# Mutating a nanobody against a pyruvate:ferredoxin oxidoreductase core domain-containing protein

Target, a pyruvate:ferredoxin oxidoreductase core domain-containing protein: MKKIKEVGKEFGKIFGRKYNIIEKYRTDDADFVFVTTGAMSTTVKEAVNYLREKNKKVGLLRLRNYRPFPEKDIQKALENSKKIAVIDNNIAPGFGGIIYPEVRSALYDDKALISDFIVGLGGTRTGLKTFLEIYQKMSKDKKSKKYWLL

Starting nanobody, numbered sequentially rather than by an antibody scheme: QVQLQQSGGGLVQAGGSLRLSCAASGRTFSNNFMGWFRQAPGKEREFVGGIIWASGQTTYADSVRGRFTISRDDAKATVYLQMNSLKPEDTAVYYCATSAGGYVDLDGDEGYIWGQGTQVTVSS

Computed backbone of the complex, before any changes:
């Protein structure tokens, strides 16, 4: 894990972020973090920027490689977050997204609200508005929940 | 205004099967979610399974996966819940629900129109 991270940072500087295990975007002072594993990171970054312009402390954690699942990196990246929105684009057996159970397990002692948002299924379009709605929905939630976006 | 009429239900022995129906009056479900929830006495309502009408894609709670199947009849605007290999813990009032919104709250009942409920009792 550590060697992969070091090599990834070097190639990430030259070829983008292809080799990082996780990619953090404005997470250090965020109390709300989106967690993604897919190509949606550009759109989520746009949502983060928009919300930051509105003085919301929002960040993004992208899981670039999740086998083996990087539990300790996730724990450290999200240790100060109060709300964590996991964005899944697959339905796993058992109703939820593939990534959410792993993130939930990694943060089992965390007092944060950790919710799952399954997106992009059934021809559903995902764009900037989608992630703004996720932020608003979870801002009102008082417990961890699971959503399927149509 | 959509109204949901449920039918089916009743008493069945463990290991048996039962089929519930949920018919929507006067409506086409081209982009709606149709779902089944259940509530056992003294427990919170829980999601059982559902279908996105446009795509036919289904999903199920872990507790019923492999035993329950959701199907639909477009001409009758009806959704079915086929319950096989029933267990005493499946005893509950079963509700069908529809959401016309842009998302489905799988843990709650926000934004749903509910059917009247159907009792299912599974004896050991």
């Amino acid at each position: 894990m550590k060697k992969i991270k070091e090599v990834g940072k070097e190639f990430g500087k030259i070829f983008g972020r292809k080799y990082n295990i996780i990619e953090k975007y404005r997470t250090d002072d965020a109390d709300f973090v989106f967690v993604t594993t897919g190509a949606m990171s550009t759109t989520v970054k746009e949502a983060v920027n928009y919300l930051r312009e509105k003085n919301k402390k929002v960040g993004l954690l992208r899981l670039r490689n999740y086998r083996p699942f990087p539990e300790k990196d996730i724990q450290k990246a999200l240790e100060n977050s109060k709300k964590i929105a996991v964005i899944d684009n697959n339905i796993a057996p058992g109703f939820g997204g593939i990534i959410y159970p792993e993130v939930r397990s990694a943060l089992y002692d965390d007092k944060a609200l950790i919710s799952d948002f399954i997106v992009g299924l059934g021809g559903t379009r995902t764009g900037l508005k989608t992630f703004l709605e996720i932020y608003q929905k979870m801002s009102k939630d008082k417990k961890s929940k699971k959503y399927w976006l149509l | 205004q959509v109204q949901l009429q449920q039918s089916g239900g009743g008493l069945v022995q463990a290991g048996g099967s039962l089929r519930l129906s949920c018919a929507a009056s006067g409506r086409t479900f081209s982009n709606n979610f149709m779902g089944w929830f259940r509530q056992a006495p003294g427990k919170e309502r829980e999601f059982v399974g559902g279908i996105i009408w446009a795509s036919g894609q289904t999903t199920y709670a872990d507790s019923v996966r492999g035993r329950f199947t959701i199907s639909r009849d477009d001409a009758k605007a009806t959704v079915y819940l086929q319950m096989n290999s029933l267990k005493p813990e499946d005893t509950a009032v079963y509700y069908c629900a529809t959401s016309a919104g842009g998302y489905v709250d799988l843990d709650g009942d926000e934004g749903y129109i509910w059917g009247q409920g159907t009792q299912v009792t599974v004896s050991s």

All structures here, and all gains, losses and ties in binding, are computed estimates rather than measurements.

## CDR3 and the target's C-terminal strand

In the first step, the binder bearing p.Gly101Phe and p.Tyr103Arg was predicted to perform far worse than the starting design. No reliable bound arrangement emerged. Binder Gly101 had only grazed target Leu150, while Tyr103 had hydrogen-bonded to target Lys137 and rested against Tyr147 and Leu149. A positive arginine beside that lysine, or a bulky ring replacing a flexible glycine, could explain the drop. Both were discarded.

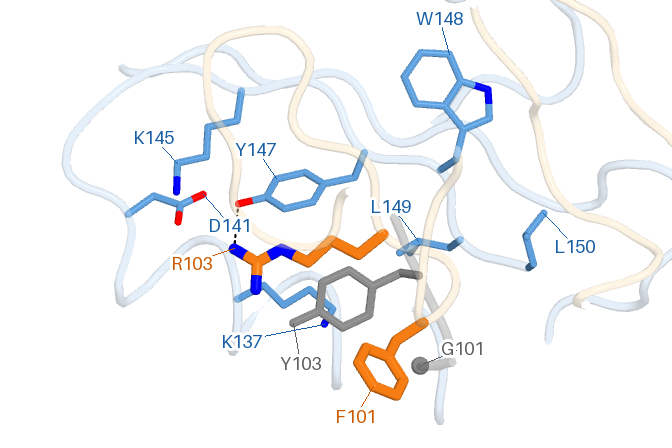
Mutations p.Gly101Phe and p.Tyr103Arg near target Lys137, Tyr147 and Leu150, with old side chains gray, new ones orange and target residues blue. Dashes in these pictures mark polar contacts in a single prediction; the text counts only contacts that most of the models share.

Modeling suggested that, upon p.Tyr103Val alone, the binder gained affinity, making this the best design so far. Valine gave up tyrosine's hydrogen bond but still touched target Lys137, Tyr147 and Leu149, and added Phe117, Glu133 and Ile134. A compact, branched side chain probably settled better into this largely hydrophobic pocket between helix and strands. In CDR2, binder Gln57 also gained a hydrogen bond to the backbone of target Leu121.

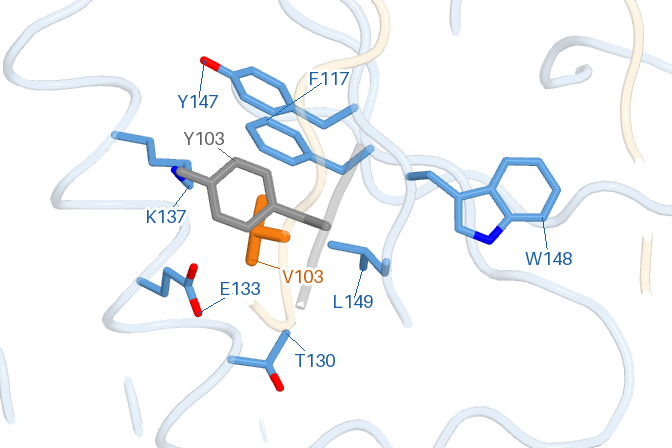
Mutation p.Tyr103Val with target Phe117, Glu133, Lys137, Tyr147 and Leu149.

The next pair, p.Val104Ile and p.Asp105Glu, roughly matched the best design so far in the predictions and was not kept. Binder residue 104 retained its backbone hydrogen bond to target Trp148 but lost its packing against Trp148 and Leu150. Glu105 preserved aspartate's salt bridge to target Lys145. Elsewhere, binder Val103 gained backbone hydrogen bonds to target Glu133 and Lys137 while Gln57 lost contacts, so gains and losses may have cancelled.

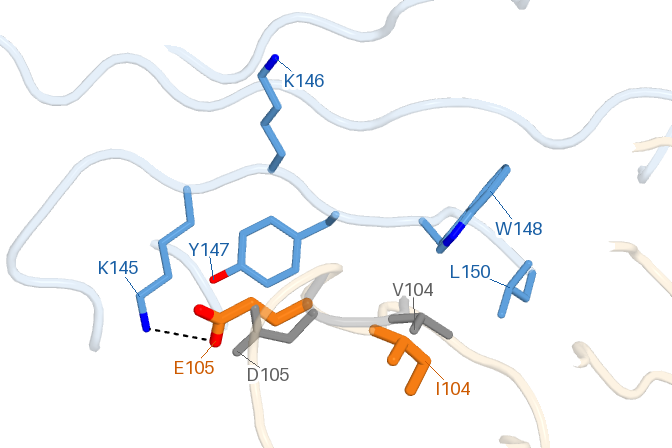
Mutations p.Val104Ile and p.Asp105Glu with target Lys145, Tyr147, Trp148 and Leu150.

For p.Asp107Asn, computed binding was on par with that of the best design so far, which stayed unchanged. Like aspartate, the asparagine lay against target Lys145, and it added a hydrogen bond to the backbone of Lys146. The negative charge at this CDR3 position seemed dispensable despite the neighboring lysines.

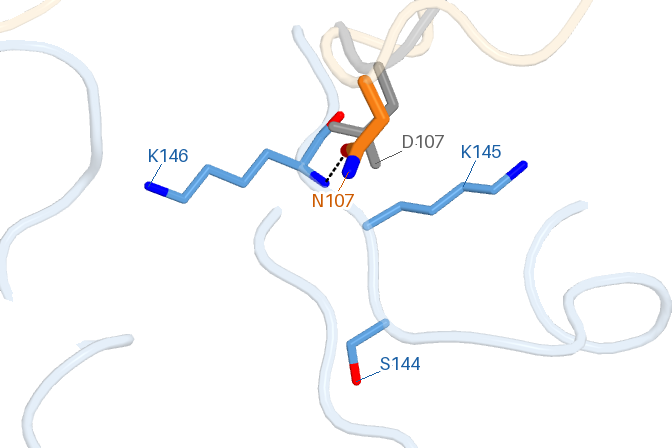
Mutation p.Asp107Asn with target Ser144, Lys145 and Lys146.

## CDR2 and CDR3 around target Trp148

The modeled complex suggested that p.Thr59Asn, p.Ala100Ser, p.Gly102Met and p.Val103Ile together tightened binding, and all four were carried forward. In CDR2, binder Asn59 kept threonine's contact with target Trp148 but not with Phe95. Residue 100 had no consistent contact before or after. Met102 retained glycine's backbone hydrogen bond to target Leu150 and reached Arg125, while Ile103 touched the same pocket residues as valine. The extra carbon may have filled the pocket better, but no mutation could be credited individually.

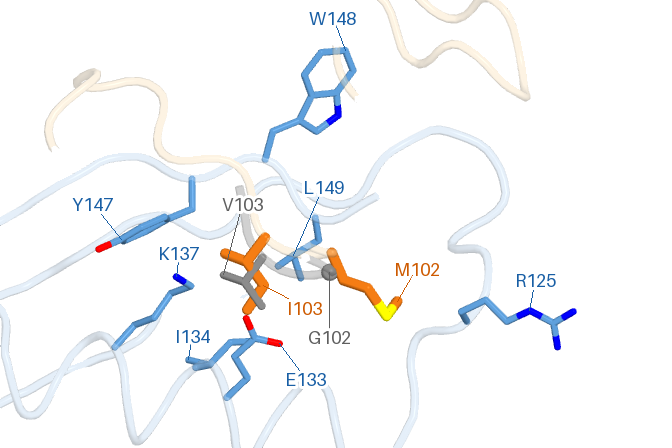
Mutations p.Gly102Met and p.Val103Ile with target Arg125, Ile134, Tyr147 and Leu149.

With p.Ile52Trp and p.Asp105Tyr, predicted affinity worsened sharply, and neither was kept. The binder shifted on the target. In CDR2, Ile52 had touched target Trp148 and Leu150, whereas Trp52 met Leu121, Gly122 and Leu150, and binder Gln57 and Asn59 also came off Trp148. Tyr105 lay against target Lys145 and Tyr147 but could not form aspartate's salt bridge. Crowding at 52, lost charge at 105, or both were plausible causes.

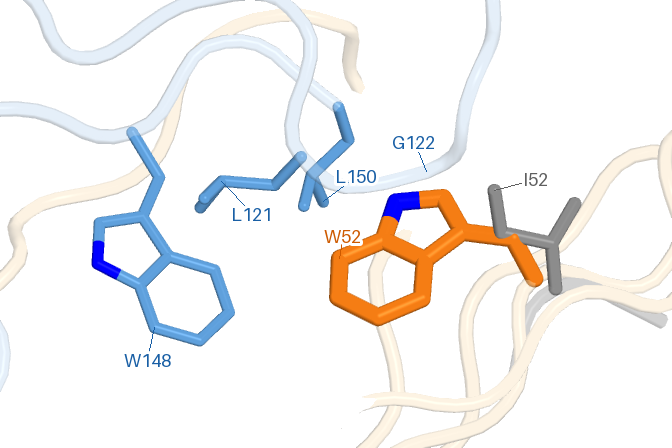
Mutation p.Ile52Trp with target Leu121, Gly122, Trp148 and Leu150, the old binder overlaid on the new pose.

The binder bearing p.Asp107Asn, tested again in the updated background, was predicted to perform like the best design so far and was not retained. Both side chains touched target Lys145 and hydrogen-bonded to the Lys146 backbone, as might be expected of two polar residues so similar in shape.

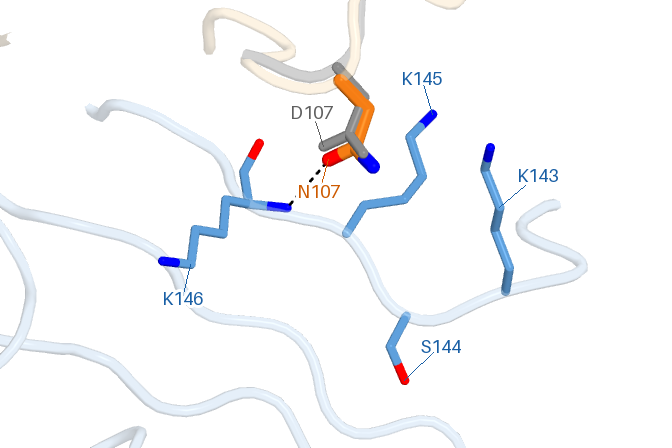
Mutation p.Asp107Asn with target Lys143, Ser144, Lys145 and Lys146.

## CDR1 and the Leu150 end of the strand

Modeling suggested that, upon p.Asn31Ile and p.Asp107Asn together, the binder gained affinity, and this became the best design so far. Asn107 again reproduced aspartate's contacts. Since that mutation alone had been neutral in the same background, Ile31 in CDR1 was the likely contributor, alone or in combination. Neither residue at 31 held a consistent target contact, so any effect was presumably indirect. Nearby binder Phe33 did gain a contact with target Leu150.

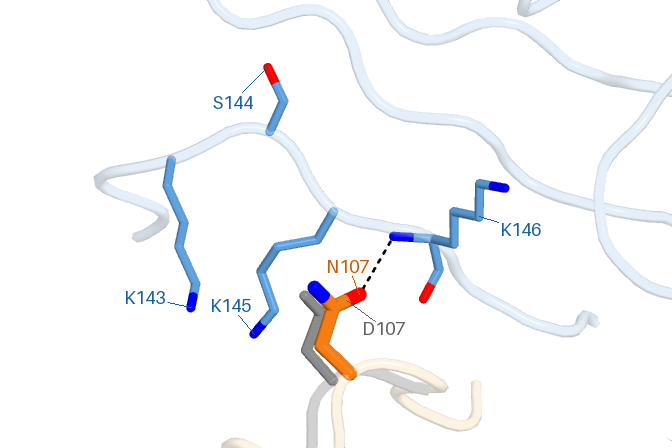
Mutation p.Asp107Asn beside target Lys145 and Lys146.

The neighboring mutation p.Asn32Thr was computed to tie with the best design so far and was left out. Both asparagine and threonine only brushed target Leu150, so exchanging these small polar residues probably offered little to gain or lose.

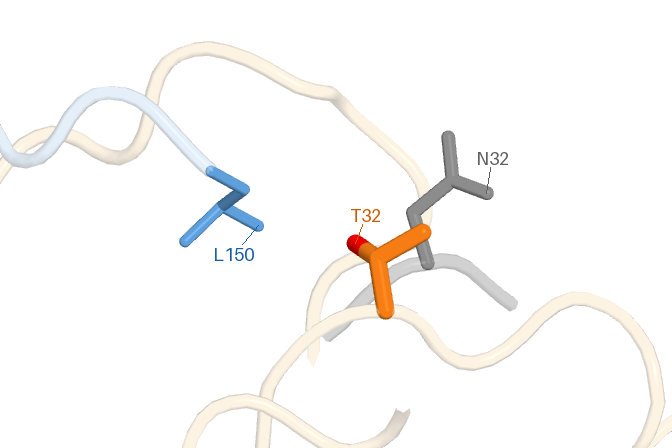
Mutation p.Asn32Thr with target Leu150.

For the combination of p.Asn32Thr, p.Asn59Thr, p.Met102Leu and p.Asn107Asp, predicted binding was weaker than that of the best design so far, and the set was dropped. Contacts at binder positions 32, 59 and 107 were unchanged. Leu102 kept the backbone hydrogen bond to target Leu150 but lost the packing that methionine had by then made there. Binder Phe33 also left Leu150 and Gln57 lost its hydrogen bond to Leu121, although Glu110 gained a salt bridge to target Lys137. Poorer coverage of Leu150 may have mattered, but no single cause was isolated.

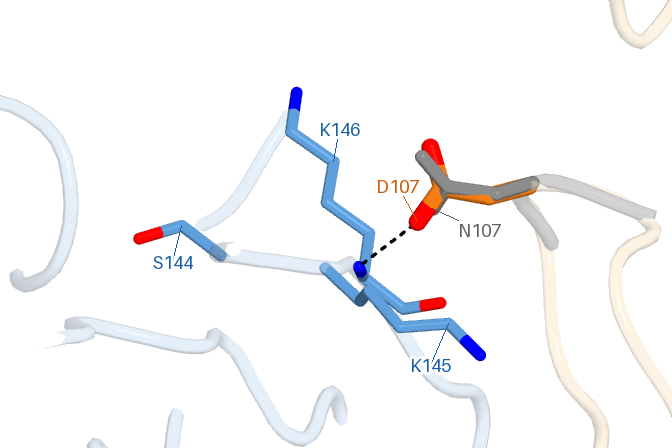
Mutation p.Asn107Asp with target Ser144, Lys145 and Lys146.

The modeling suggested that p.Ile103Arg with p.Val104Trp greatly loosened binding, so both were rejected. No dependable pose was found. Binder Ile103 had occupied the pocket by target Phe117 and Leu149, while Val104 had hydrogen-bonded to the Trp148 backbone and touched Leu150. Burying a charge at 103 or forcing in a large ring at 104 could each disrupt that fit. Both arginine variants at 103 fared badly, though each carried a second bulky mutation.

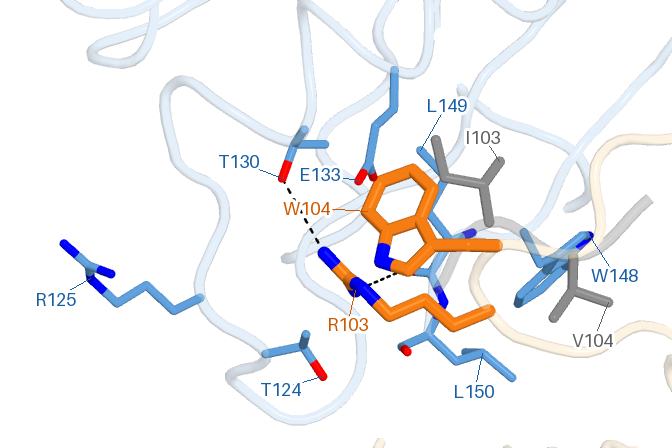
Mutations p.Ile103Arg and p.Val104Trp with target Glu133, Trp148, Leu149 and Leu150.

## The Lys145 end of the strand and the loop flanks

With p.Leu106Phe, predicted affinity fell steeply, and leucine stayed. Phenylalanine kept leucine's backbone hydrogen bond to target Lys146 and its packing against Lys146, Tyr147 and Trp148, and it also reached Phe95. However, binder Asn107 lost its hold on both Lys145 and Lys146. The larger ring probably displaced its neighbor, a reminder that an added hydrophobic contact can cost more than it brings.

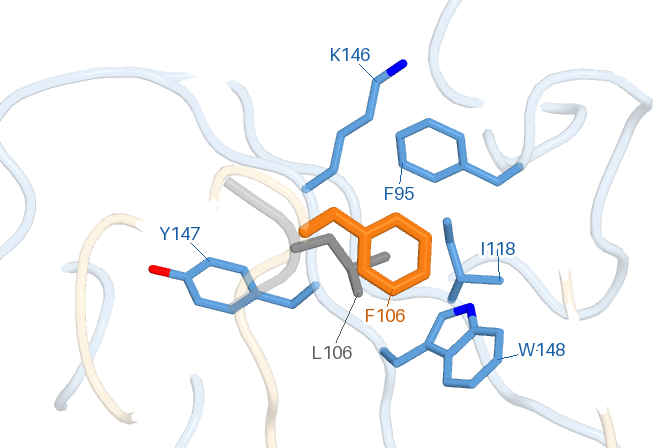
Mutation p.Leu106Phe with target Phe95, Lys146, Tyr147 and Trp148.

The binder bearing p.Asp105Lys was predicted to fall far short of the best design so far and was discarded. It yielded no trustworthy complex. Aspartate had touched target Tyr147 and formed a salt bridge with Lys145, so lysine likely turned attraction into repulsion. That reading also fit the tolerated glutamate variant and the poorly performing tyrosine variant.

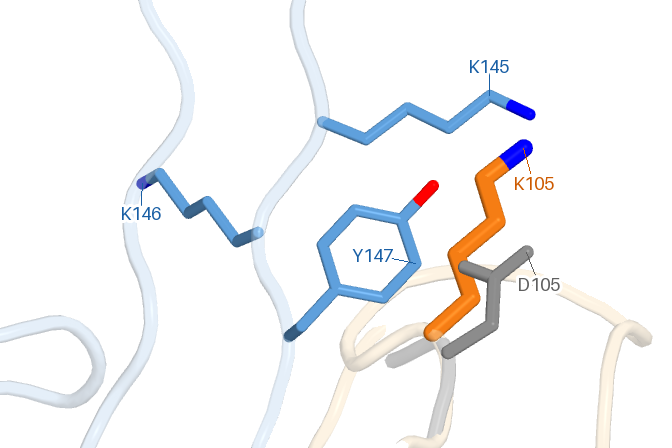
Mutation p.Asp105Lys with target Lys145, Lys146 and Tyr147.

Modeling suggested that, upon p.Tyr112His, the binder gained affinity, giving a new best design so far. Neither side chain at this position late in CDR3 made consistent contact with the target, and binder Phe33 lost its contact with target Leu150. The contacts did not explain the gain.

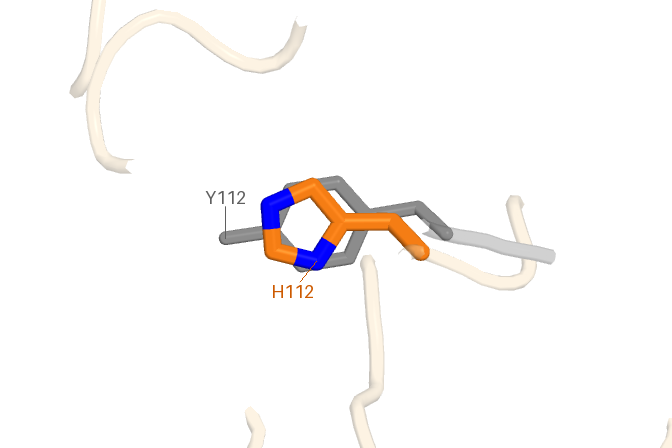
Mutation p.Tyr112His, with no target residue close enough to be drawn.

The pair p.Ile51Val and p.Asn107Trp underperformed the best design so far in the predictions and was not adopted. Binder residue 51, in CDR2, only skimmed target Trp148 in either form. Trp107 spread across target Lys143, Lys145 and Lys146 but lost asparagine's hydrogen bond to the Lys146 backbone. A large aromatic group may have suited this polar edge poorly, though it was not tested alone.

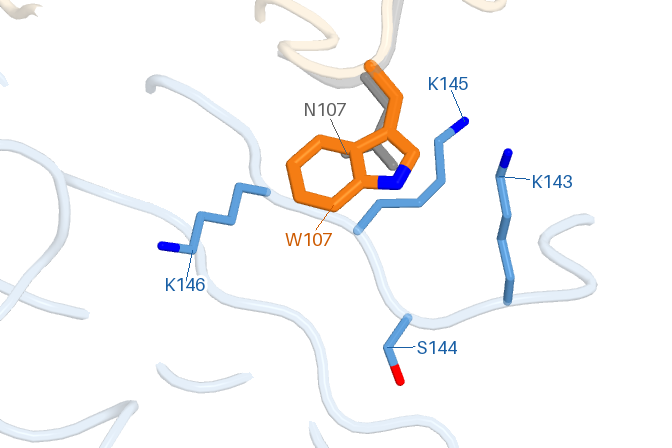
Mutation p.Asn107Trp with target Lys143, Lys145 and Lys146.

For p.Ile103Val with p.Leu106Met, computed binding was weaker than that of the best design so far, and both were dropped. Val103 touched the same pocket residues as isoleucine, and both it and binder Met102 gained backbone hydrogen bonds to target Glu133. Met106 kept leucine's contacts and added target Phe95, as phenylalanine had. The contacts alone did not account for the loss, although a less filled pocket or a poorer shape at 106 might have.

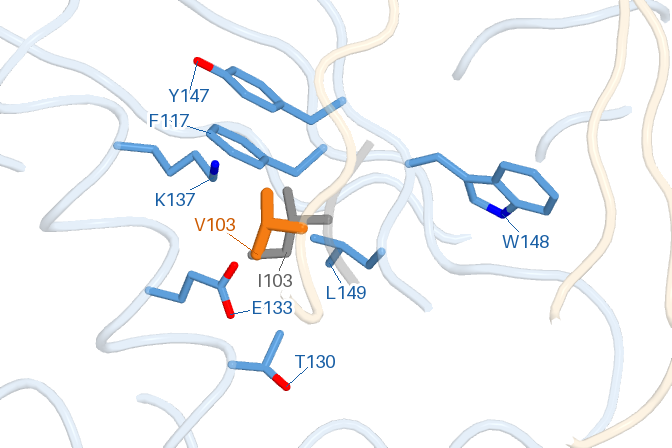
Mutation p.Ile103Val with target Phe117, Glu133, Lys137, Tyr147 and Leu149.

## The whole interface

The overall best design carried p.Asn31Ile, p.Thr59Asn, p.Ala100Ser, p.Gly102Met, p.Tyr103Ile, p.Asp107Asn and p.Tyr112His. It was predicted to bind far better than the starting nanobody, with a confidently modeled interface.

Final sequence: QVQLQQSGGGLVQAGGSLRLSCAASGRTFSINFMGWFRQAPGKEREFVGGIIWASGQTNYADSVRGRFTISRDDAKATVYLQMNSLKPEDTAVYYCATSSGMIVDLNGDEGHIWGQGTQVTVSS

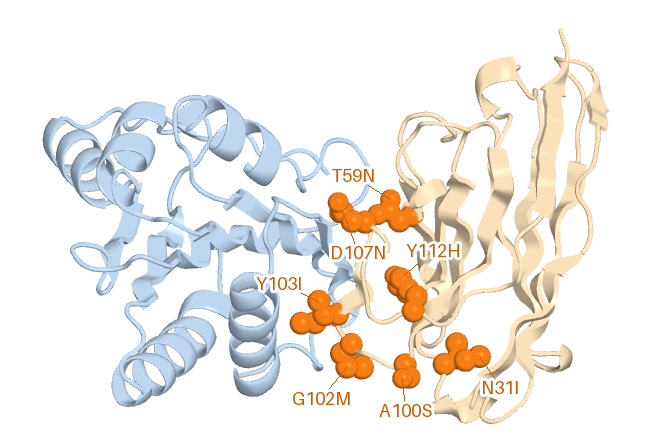
The final complex, with the target pale blue, the binder pale orange and side chains that differ from the start as orange spheres.

The predictions favored a CDR3 running alongside the target's C-terminal strand, with binder residues 102, 104 and 106 making backbone hydrogen bonds to target Leu150, Trp148 and Lys146. Binder position 103 did best with a branched aliphatic side chain in the pocket by target Phe117, Ile134, Tyr147 and Leu149. Valine beat tyrosine there, and the best design used isoleucine. Methionine at 102, valine at 104 and leucine at 106 supplied further hydrophobic packing, while binder Phe33, Ile52, Gln57 and Asn59 gathered around target Trp148.

Beside the target's lysines, the models favored an acid at binder 105 and a small polar residue, asparagine or aspartate, at 107. In the final model, binder Asp109 also formed salt bridges with target Lys143 and Lys145, and Glu110 with Lys137, though Glu110 sat near the like-charged target Asp141. Binder Ile31 and His112 were favored without any consistent target contact.

The clearest things to avoid, by these predictions, were lysine at binder 105 and phenylalanine at 106. Arginine at 103 and large aromatics at 52, 101, 104, 105 or 107 appeared only in unfavorable combinations, so they remained suspect without being individually to blame.